The starting design is an 87-residue minibinder built against a transport-associated protein from Acidobacteriota; the target sequence used may be just one domain of it.

Target sequence: MLPYYGVFDNLAFSINGSSVTLYGQVVRPTTRSDAEHAVKRIPGITRVVNNIRVLPLSRIDDSIRNQTYRSIARTGGLYRYLQGTNPSIHIVVDRGHVTLEGIVSGRGDRTLAYVAANQVPGVFSVTNNLRVNGESELR

Starting binder sequence: DPDDPGYAYFANPNGRIVRIALDPPRGPIDLEALLAAMHRLGFGVPNPDLPPPPDSPFAAAYRRARRSPRFRRLRRFLRRVWRRLFR

The binder laid two strands, a helix and the loops between them across the target. From helix 1, Leu34, Leu35 and Met38 pressed into a greasy patch that included the target's Phe13, Ile15, Val39 and Ile42. Phe43, in the loop after that helix, sat among the target's Leu11, Ala12, Phe13, Leu22 and Ala35. On the strands, Tyr7 hydrogen-bonded to the target's Asn16 and Arg16 lay on its Ala12. Every structure and every binding result described here was calculated; none was measured.

The first mutant carried three swaps: valine 18 to threonine and alanine 21 to proline, both on strand 2, and proline 25 to valine in the following loop. Val18 had only grazed the target's Phe13, Ala21 had no lasting contact, and Pro25 had rested on Gly17. So, the triple mutant versus the starting design: it was predicted to bind tighter, and it became the best design so far. The pose shifted, Thr18 settled on Phe13, Pro21 reached Ile15, and Val25 lost Gly17. Tyr7 also gained a side-chain hydrogen bond to the backbone of Gly17. The firmer strand contacts probably helped, but the three swaps can't be separated.

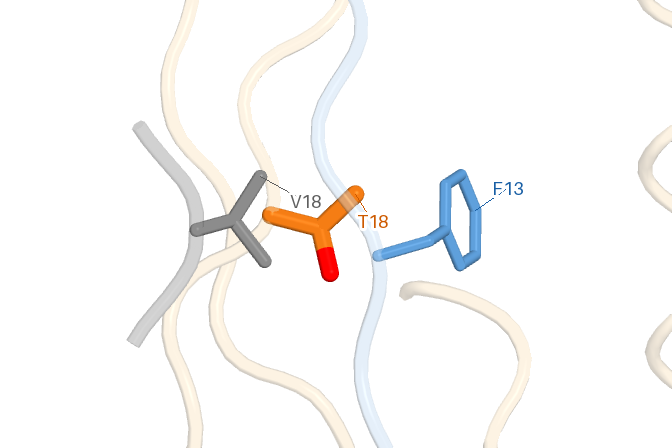
Close-up of valine 18 to threonine, with the old side chain in gray, the new one in orange and the target's Phe13 in blue. Throughout, dashed lines are the polar contacts of just the one model drawn; only those that persist from model to model count as bonds in the text.

The next mutant combined proline 13 to tyrosine, in the loop between the strands, with histidine 39 to threonine on helix 1. Pro13 had lightly met the target's Pro87, Ser88 and Ile103, and His39 its Thr85 and Asn86. Against the best design so far, the pair likely tied on predicted binding, so it was not carried forward. Tyr13 still made only light contact, with Ser88, Gly102 and Ile103, and Thr39 touched what His39 had. Both sites seem too marginal for these swaps to matter much.

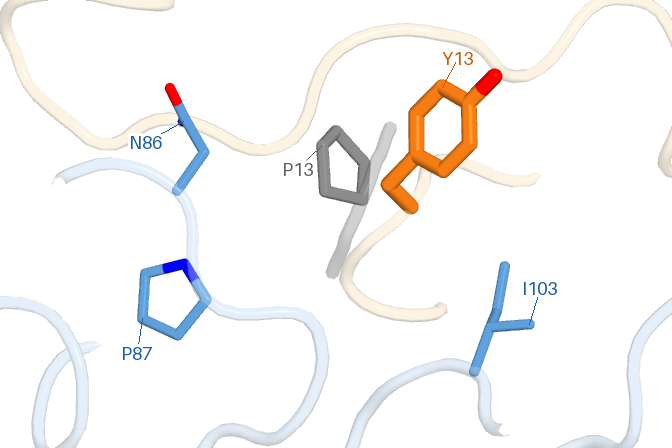
Close-up of proline 13 to tyrosine, with the target's Asn86, Pro87 and Ile103.

Proline 28 to asparagine, in the loop before helix 1, was then paired with leucine 34 to valine on the helix. Pro28 had leaned on the target's Ser18, and Leu34 on Ile15, Val39 and Ile42. The short version for this mutant: likely worse binding, by prediction, and it was dropped. Asn28 held nothing steadily, Val34 kept only a contact with Ile45, and the backbone pairing between the binder's Asp30 and the target's Pro43 disappeared. Valine's shorter side chain may cover too little of the greasy patch, though the asparagine could share the blame.

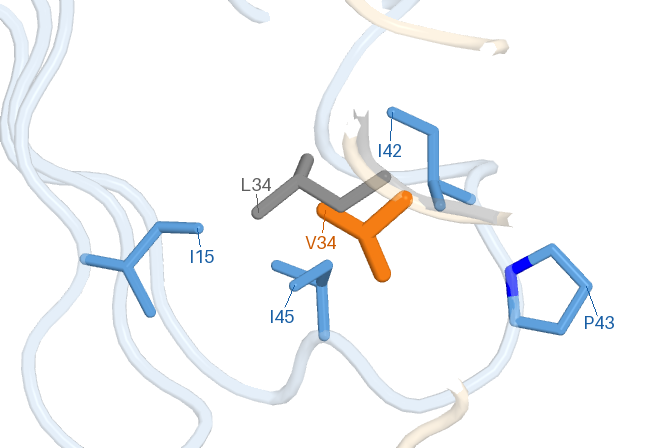
Close-up of leucine 34 to valine, the old binder laid onto the new pose, with the target's Ile15, Ile42, Pro43 and Ile45.

Another triple mutant took leucine 41 to alanine at the end of helix 1, and leucine 50 to valine and proline 54 to leucine in the loop beyond. Leu41 had sat against the target's Asp34 and Ala35, Leu50 against Ile103, and Pro54 had brushed Glu135 and Ser136. The effect on predicted binding was detrimental, and the earlier design stayed in place. Ala41 only skimmed Tyr5 and Leu11, while Val50 and Leu54 found no stable partner. Trimming two leucines probably cost greasy contact, but the swaps came as a set.

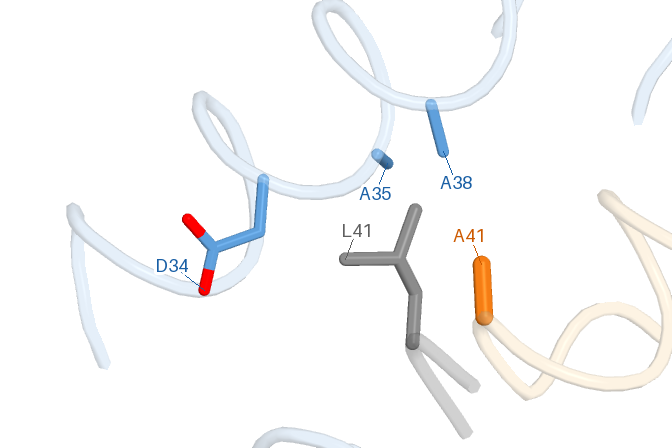
Close-up of leucine 41 to alanine, with the target's Asp34, Ala35 and Ala38.

Isoleucine 29 to valine was tested alone, in the loop leading into helix 1. Ile29 had nestled against the target's Ser18 and Ile45. With the swap applied, binding to the target was presumably maintained, as far as prediction can tell, and the best design so far did not change. Val29 kept both neighbors and added Gly44. Valine is only slightly smaller and just as greasy, which fits the tie.

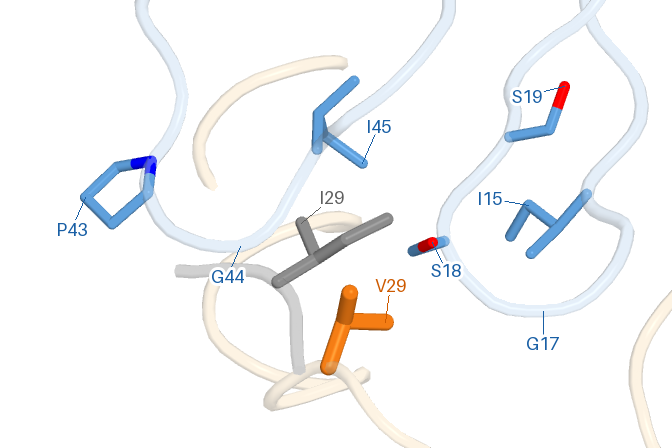
Close-up of isoleucine 29 to valine, with the target's Ile15, Gly17, Ser18, Ser19, Pro43, Gly44 and Ile45.

One position along, aspartate 30 to methionine was also made singly. Asp30 had paired backbone to backbone with the target's Pro43 and rested against it. For complex formation with the target, the consequence was a predicted loss, and the mutant was set aside. The pose moved, the Pro43 pairing vanished, and Met30 lay on Gly44 instead. Tyr7 lost its bond to Gly17 as well. Losing the backbone pairing is the likeliest reason, although the shift makes it hard to isolate.

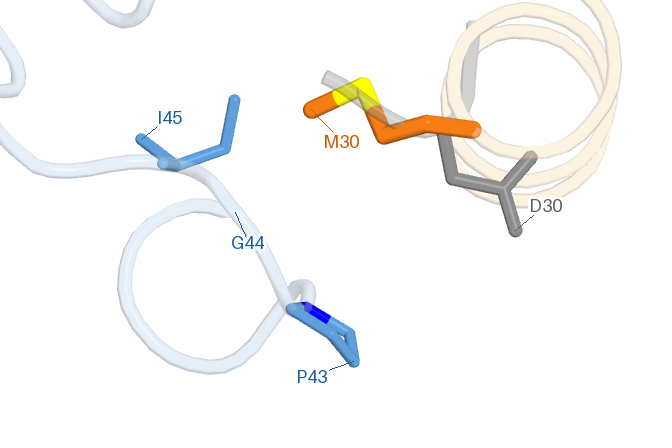
Close-up of aspartate 30 to methionine, the old binder laid onto the new pose, with the target's Pro43, Gly44 and Ile45.

The following mutant changed tyrosine 7 to glutamine on strand 1, arginine 16 to glutamine on strand 2 and methionine 38 to phenylalanine on helix 1. Tyr7 had lain against the target's Asn16 and bonded to the backbone of Gly17; Arg16 had covered Ala12 and Tyr23; Met38 had filled in against Phe13 and Val39. So, this mutant versus the best design so far: it was predicted to bind weaker, and it went no further. Gln7 merely grazed Ile15, Gln16 kept Ala12 but lost Tyr23, and Phe38 added Leu22. Glutamine lacks tyrosine's broad ring, a plausible part of the loss, but no single swap can be held responsible.

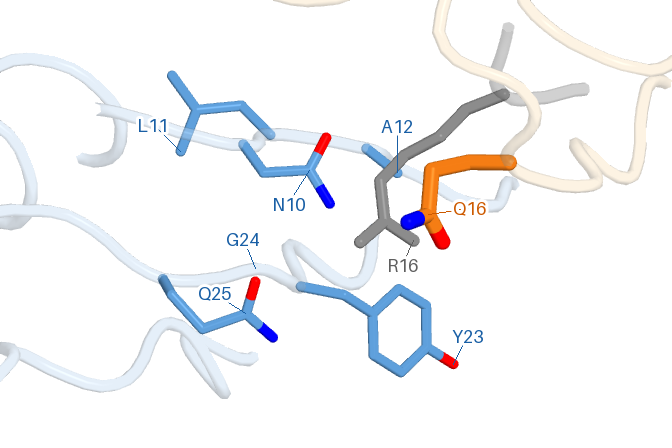
Close-up of arginine 16 to glutamine, with the target's Asn10, Leu11, Ala12, Tyr23, Gly24 and Gln25.

Proline 28 came up again, this time to glycine, together with phenylalanine 58 to tyrosine on helix 2. Pro28 had touched the target's Ser18, while Phe58 had no lasting contact with the target. Against the best design so far, the double mutant likely won on predicted binding, and it took over that place. Gly28 came only lightly near Pro43 and Gly44, and Tyr58 still held nothing. Elsewhere, the side chains of Arg16 and Thr18 gained hydrogen bonds to Gln25 and to the backbone of Phe13. The contacts at the swapped sites don't explain the gain, nor do they show which swap mattered.

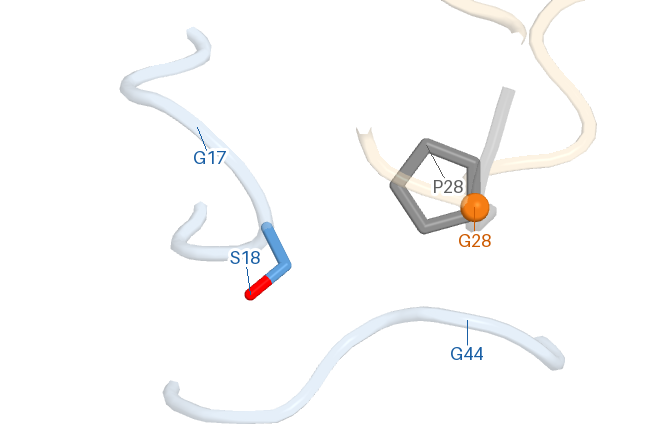
Close-up of proline 28 to glycine, with the target's Gly17, Ser18 and Gly44.

Proline 13 to glycine was next joined to arginine 19 to alanine on strand 2. Pro13 had lightly touched the target's Gly102 and Ile103; Arg19 had used its backbone to bond with Ser14 and Ile15. The short version for the pair: likely worse binding, again by prediction, so neither swap was kept. Gly13 gained a backbone pairing with Gly102, but Ala19 held on to Ile15 alone. The missing Ser14 bond may have contributed, with the usual caution about paired swaps.

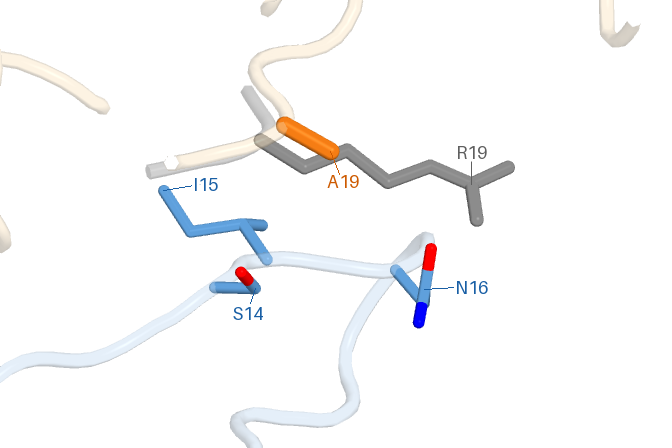
Close-up of arginine 19 to alanine, with the target's Ser14, Ile15 and Asn16.

Threonine 18 to valine restored the starting residue on strand 2. Thr18 had rested on the target's Phe13 and hydrogen-bonded to its backbone through the side chain. The effect of the swap on predicted binding was detrimental, and threonine stayed. Val18 made only slight contact with Phe13 and Ser14, and Tyr7 lost its hold on Asn16 and Gly17. Valine is close to threonine in size but has no hydroxyl, so the lost hydrogen bond is the natural suspect.

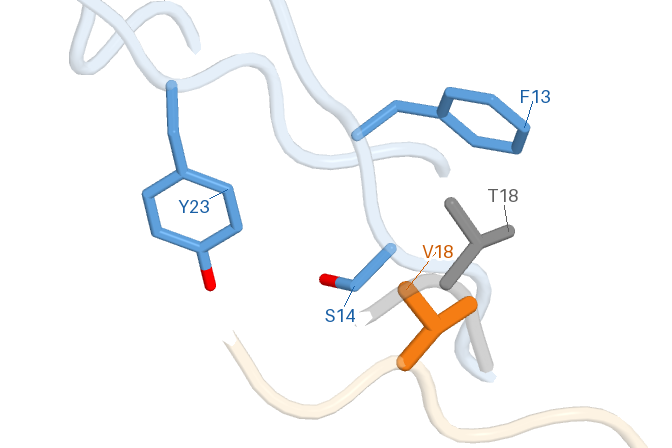
Close-up of threonine 18 to valine, with the target's Phe13, Ser14 and Tyr23.

Three neighbors then changed together: proline 13 to serine, asparagine 14 to aspartate and arginine 16 to serine. Pro13 had touched the target's Gly102 and Ile103 lightly. Asn14 had bonded to Asn10 and to the backbone of Leu11, and Arg16 had covered Ala12 and Tyr23 while bonding to Gln25. With all three applied, binding to the target was presumably reduced, on the computed evidence, and the mutant was discarded. Asp14 kept only a backbone pairing with Gly102, Ser16 brushed Ala12, and Ser13 brushed Ile103. Serine is far shorter than arginine and probably can't span the same ground, though the other swaps may have hurt too.

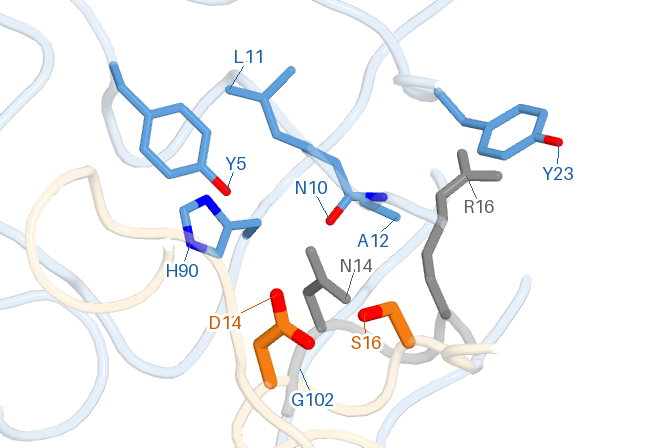
Close-up of asparagine 14 to aspartate and arginine 16 to serine, with the target's Tyr5, Asn10, Leu11, Ala12, Tyr23, His90 and Gly102.

Arginine 19 to glutamate tested that strand 2 position alone. Arg19 still had its backbone bonds to the target's Ser14 and Ile15. The consequence for complex formation was a predicted loss, and arginine remained. Glu19 lay against Ser14 and kept the Ile15 pairing, but its backbone bond to Ser14 was gone. Reversing the charge is the obvious chemical change and may be what disturbed this edge.

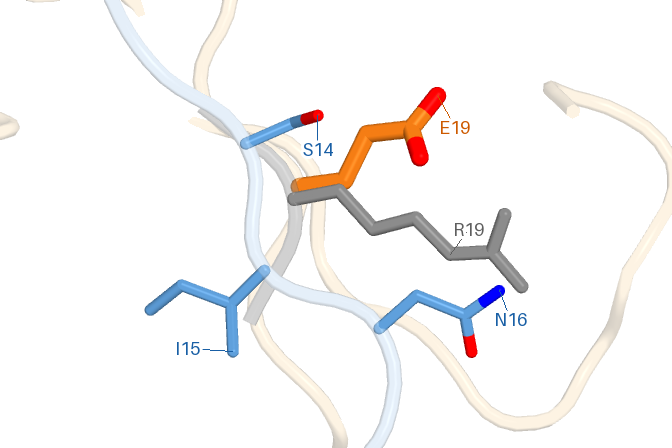
Close-up of arginine 19 to glutamate, with the target's Ser14, Ile15 and Asn16.

Proline 24 to alanine altered the loop after strand 2, at a residue with no steady hold on the target. So, the alanine mutant versus the best design so far: it was predicted to bind tighter, and it was carried forward. Ala24 made no lasting contact either. Around it, Asn14 reached His90, Arg16 reached Asn10 and Ala33 met Ile42, while Tyr7 lost its bond to Gly17. Direct contact can't explain the gain; alanine is less rigid than proline, so the loop may have settled more easily.

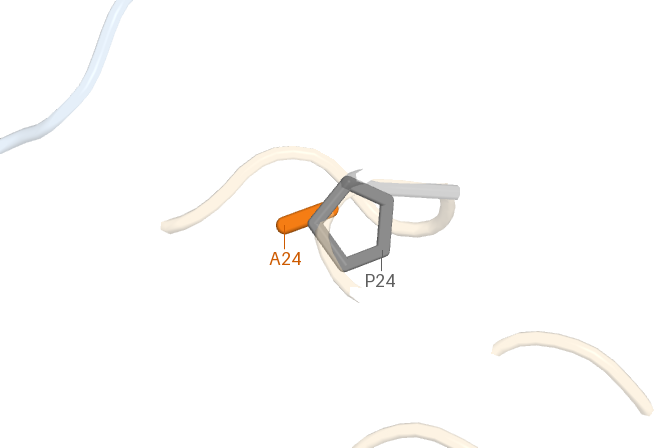
Close-up of proline 24 to alanine, where no target residue is close enough to be drawn.

The next mutant put together proline 13 to leucine, glycine 28 to serine and proline 51 to glutamate, all in loops. Pro13 had paired by backbone with the target's Ile103, Gly28 had skimmed Pro43 and Gly44, and Pro51 had rested on Leu138. Against the best design so far, this trio likely tied on predicted binding and was left behind. Leu13 kept its backbone pairing, Ser28 stayed loosely placed, and Glu51 exchanged Leu138 for a backbone bond to Arg131. With so little net change in contact, a tie is reasonable.

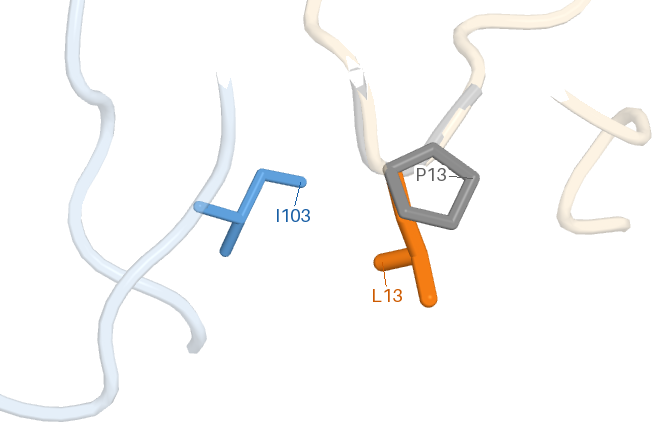
Close-up of proline 13 to leucine, with the target's Ile103.

Isoleucine 17 to leucine and arginine 19 to methionine followed on strand 2. Ile17 had bonded through its backbone to the target's Tyr23, and Arg19 to Ser14 and Ile15. The short version for this mutant: likely worse binding, once more a prediction, and it was rejected. Leu17 lost the Tyr23 bond and grazed Phe13, while Met19 kept only Ile15. Methionine is long but uncharged, so length alone may not replace arginine, though leucine 17 clouds the comparison.

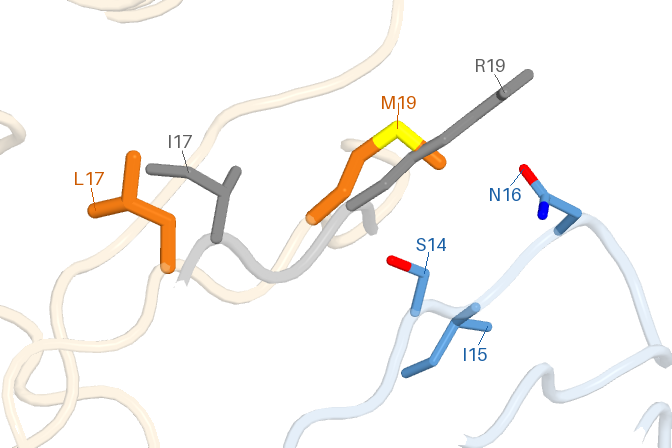
Close-up of arginine 19 to methionine and isoleucine 17 to leucine, with the target's Ser14, Ile15 and Asn16.

Methionine 38 to phenylalanine was now made by itself on helix 1, where Met38 lay against the target's Phe13 and Val39. The effect on predicted binding was strongly detrimental, and methionine stayed. Phe38 kept both partners and even added Leu22, yet Phe43 lost Phe13 and Arg16 lost Asn10. The contact list alone doesn't account for so large a drop; a stiff, bulky ring may simply crowd this spot.

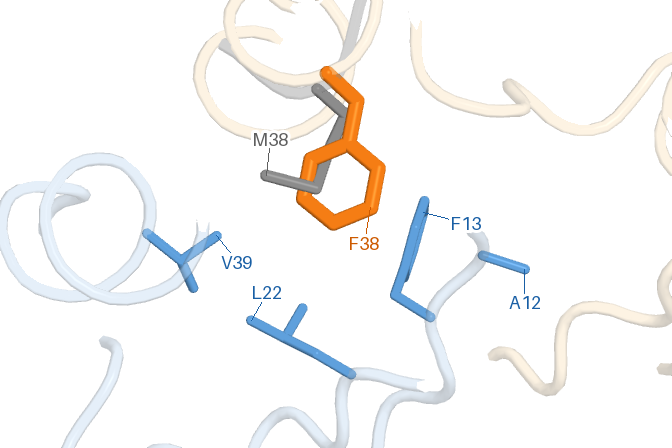
Close-up of methionine 38 to phenylalanine, with the target's Ala12, Phe13, Leu22 and Val39.

Alanine 33 to valine enlarged a small residue on helix 1 that had rested on the target's Ile42. With the swap applied, binding to the target was presumably maintained, according to the prediction, and the best design so far stood. Val33 touched Ile42 only lightly, and Leu34 lost Val39 and Ile45, while Ile29 gained Gly44 and Leu41 gained Ala38. The extra greasy bulk apparently bought no firmer contact.

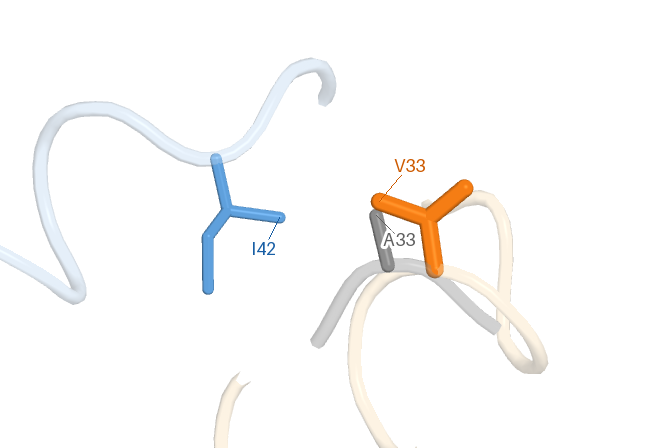
Close-up of alanine 33 to valine, with the target's Ile42.

Phenylalanine 43 to tyrosine changed the loop residue buried among the target's Leu11, Ala12, Phe13, Leu22 and Ala35. The consequence for complex formation was a predicted loss, and phenylalanine was retained. Tyr43 kept Leu11, Ala12 and Ala35 but lost Phe13 and Leu22. The added hydroxyl is polar, and probably sits poorly in such greasy surroundings.

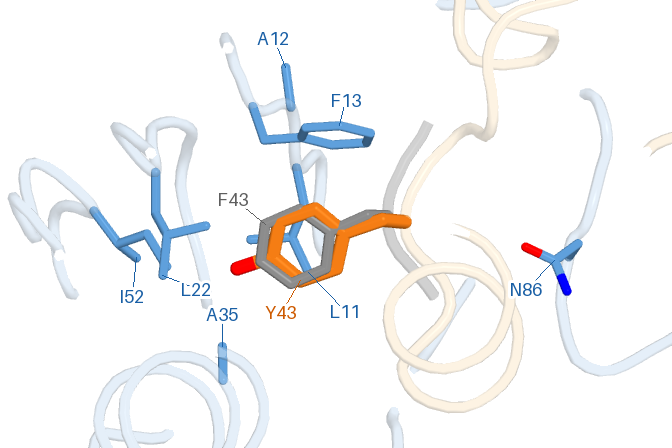
Close-up of phenylalanine 43 to tyrosine, with the target's Leu11, Ala12, Phe13, Leu22, Ala35, Ile52 and Asn86.

The overall best was therefore the proline 24 to alanine mutant, which also carried Thr18, Pro21, Val25, Gly28 and Tyr58. It was predicted to bind far better than the starting design, in a pose predicted with confidence.

Final binder sequence: DPDDPGYAYFANPNGRITRIPLDAVRGGIDLEALLAAMHRLGFGVPNPDLPPPPDSPYAAAYRRARRSPRFRRLRRFLRRVWRRLFR

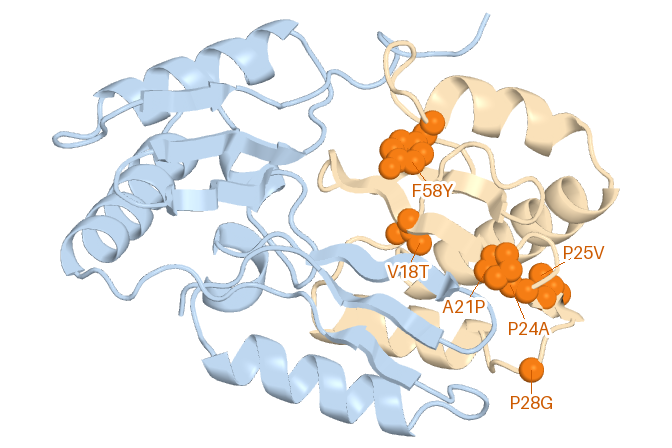
The whole final complex, with the target in pale blue, the binder in pale orange and the side chains that differ from the start as orange spheres.

What the predictions favor for this target is a greasy core with a well-bonded strand beside it. In the core, binder position 43 wants a phenylalanine without an added hydroxyl, and position 38 wants methionine rather than a phenylalanine ring. Position 34 probably wants leucine's full length, though its valine swap came with another. Along strand 2, position 18 favors threonine, which can both touch the target's Phe13 and bond to its backbone. Position 19 favors arginine: glutamate lost alone, and alanine and methionine lost in company. Tyr7, Asn14 and Arg16 look worth keeping, but their replacements were never tested singly. In the loop before helix 1, Asp30 is best left alone, while position 29 accepts isoleucine or valine; on the helix, position 33 accepts alanine or valine. Alanine is favored over proline at position 24 despite touching nothing, a reminder that loops can matter without contact. The things to avoid are extra bulk or polarity in the core, shortened side chains where leucine or arginine reaches across the target, and swaps that cost the strand its hydrogen bonds.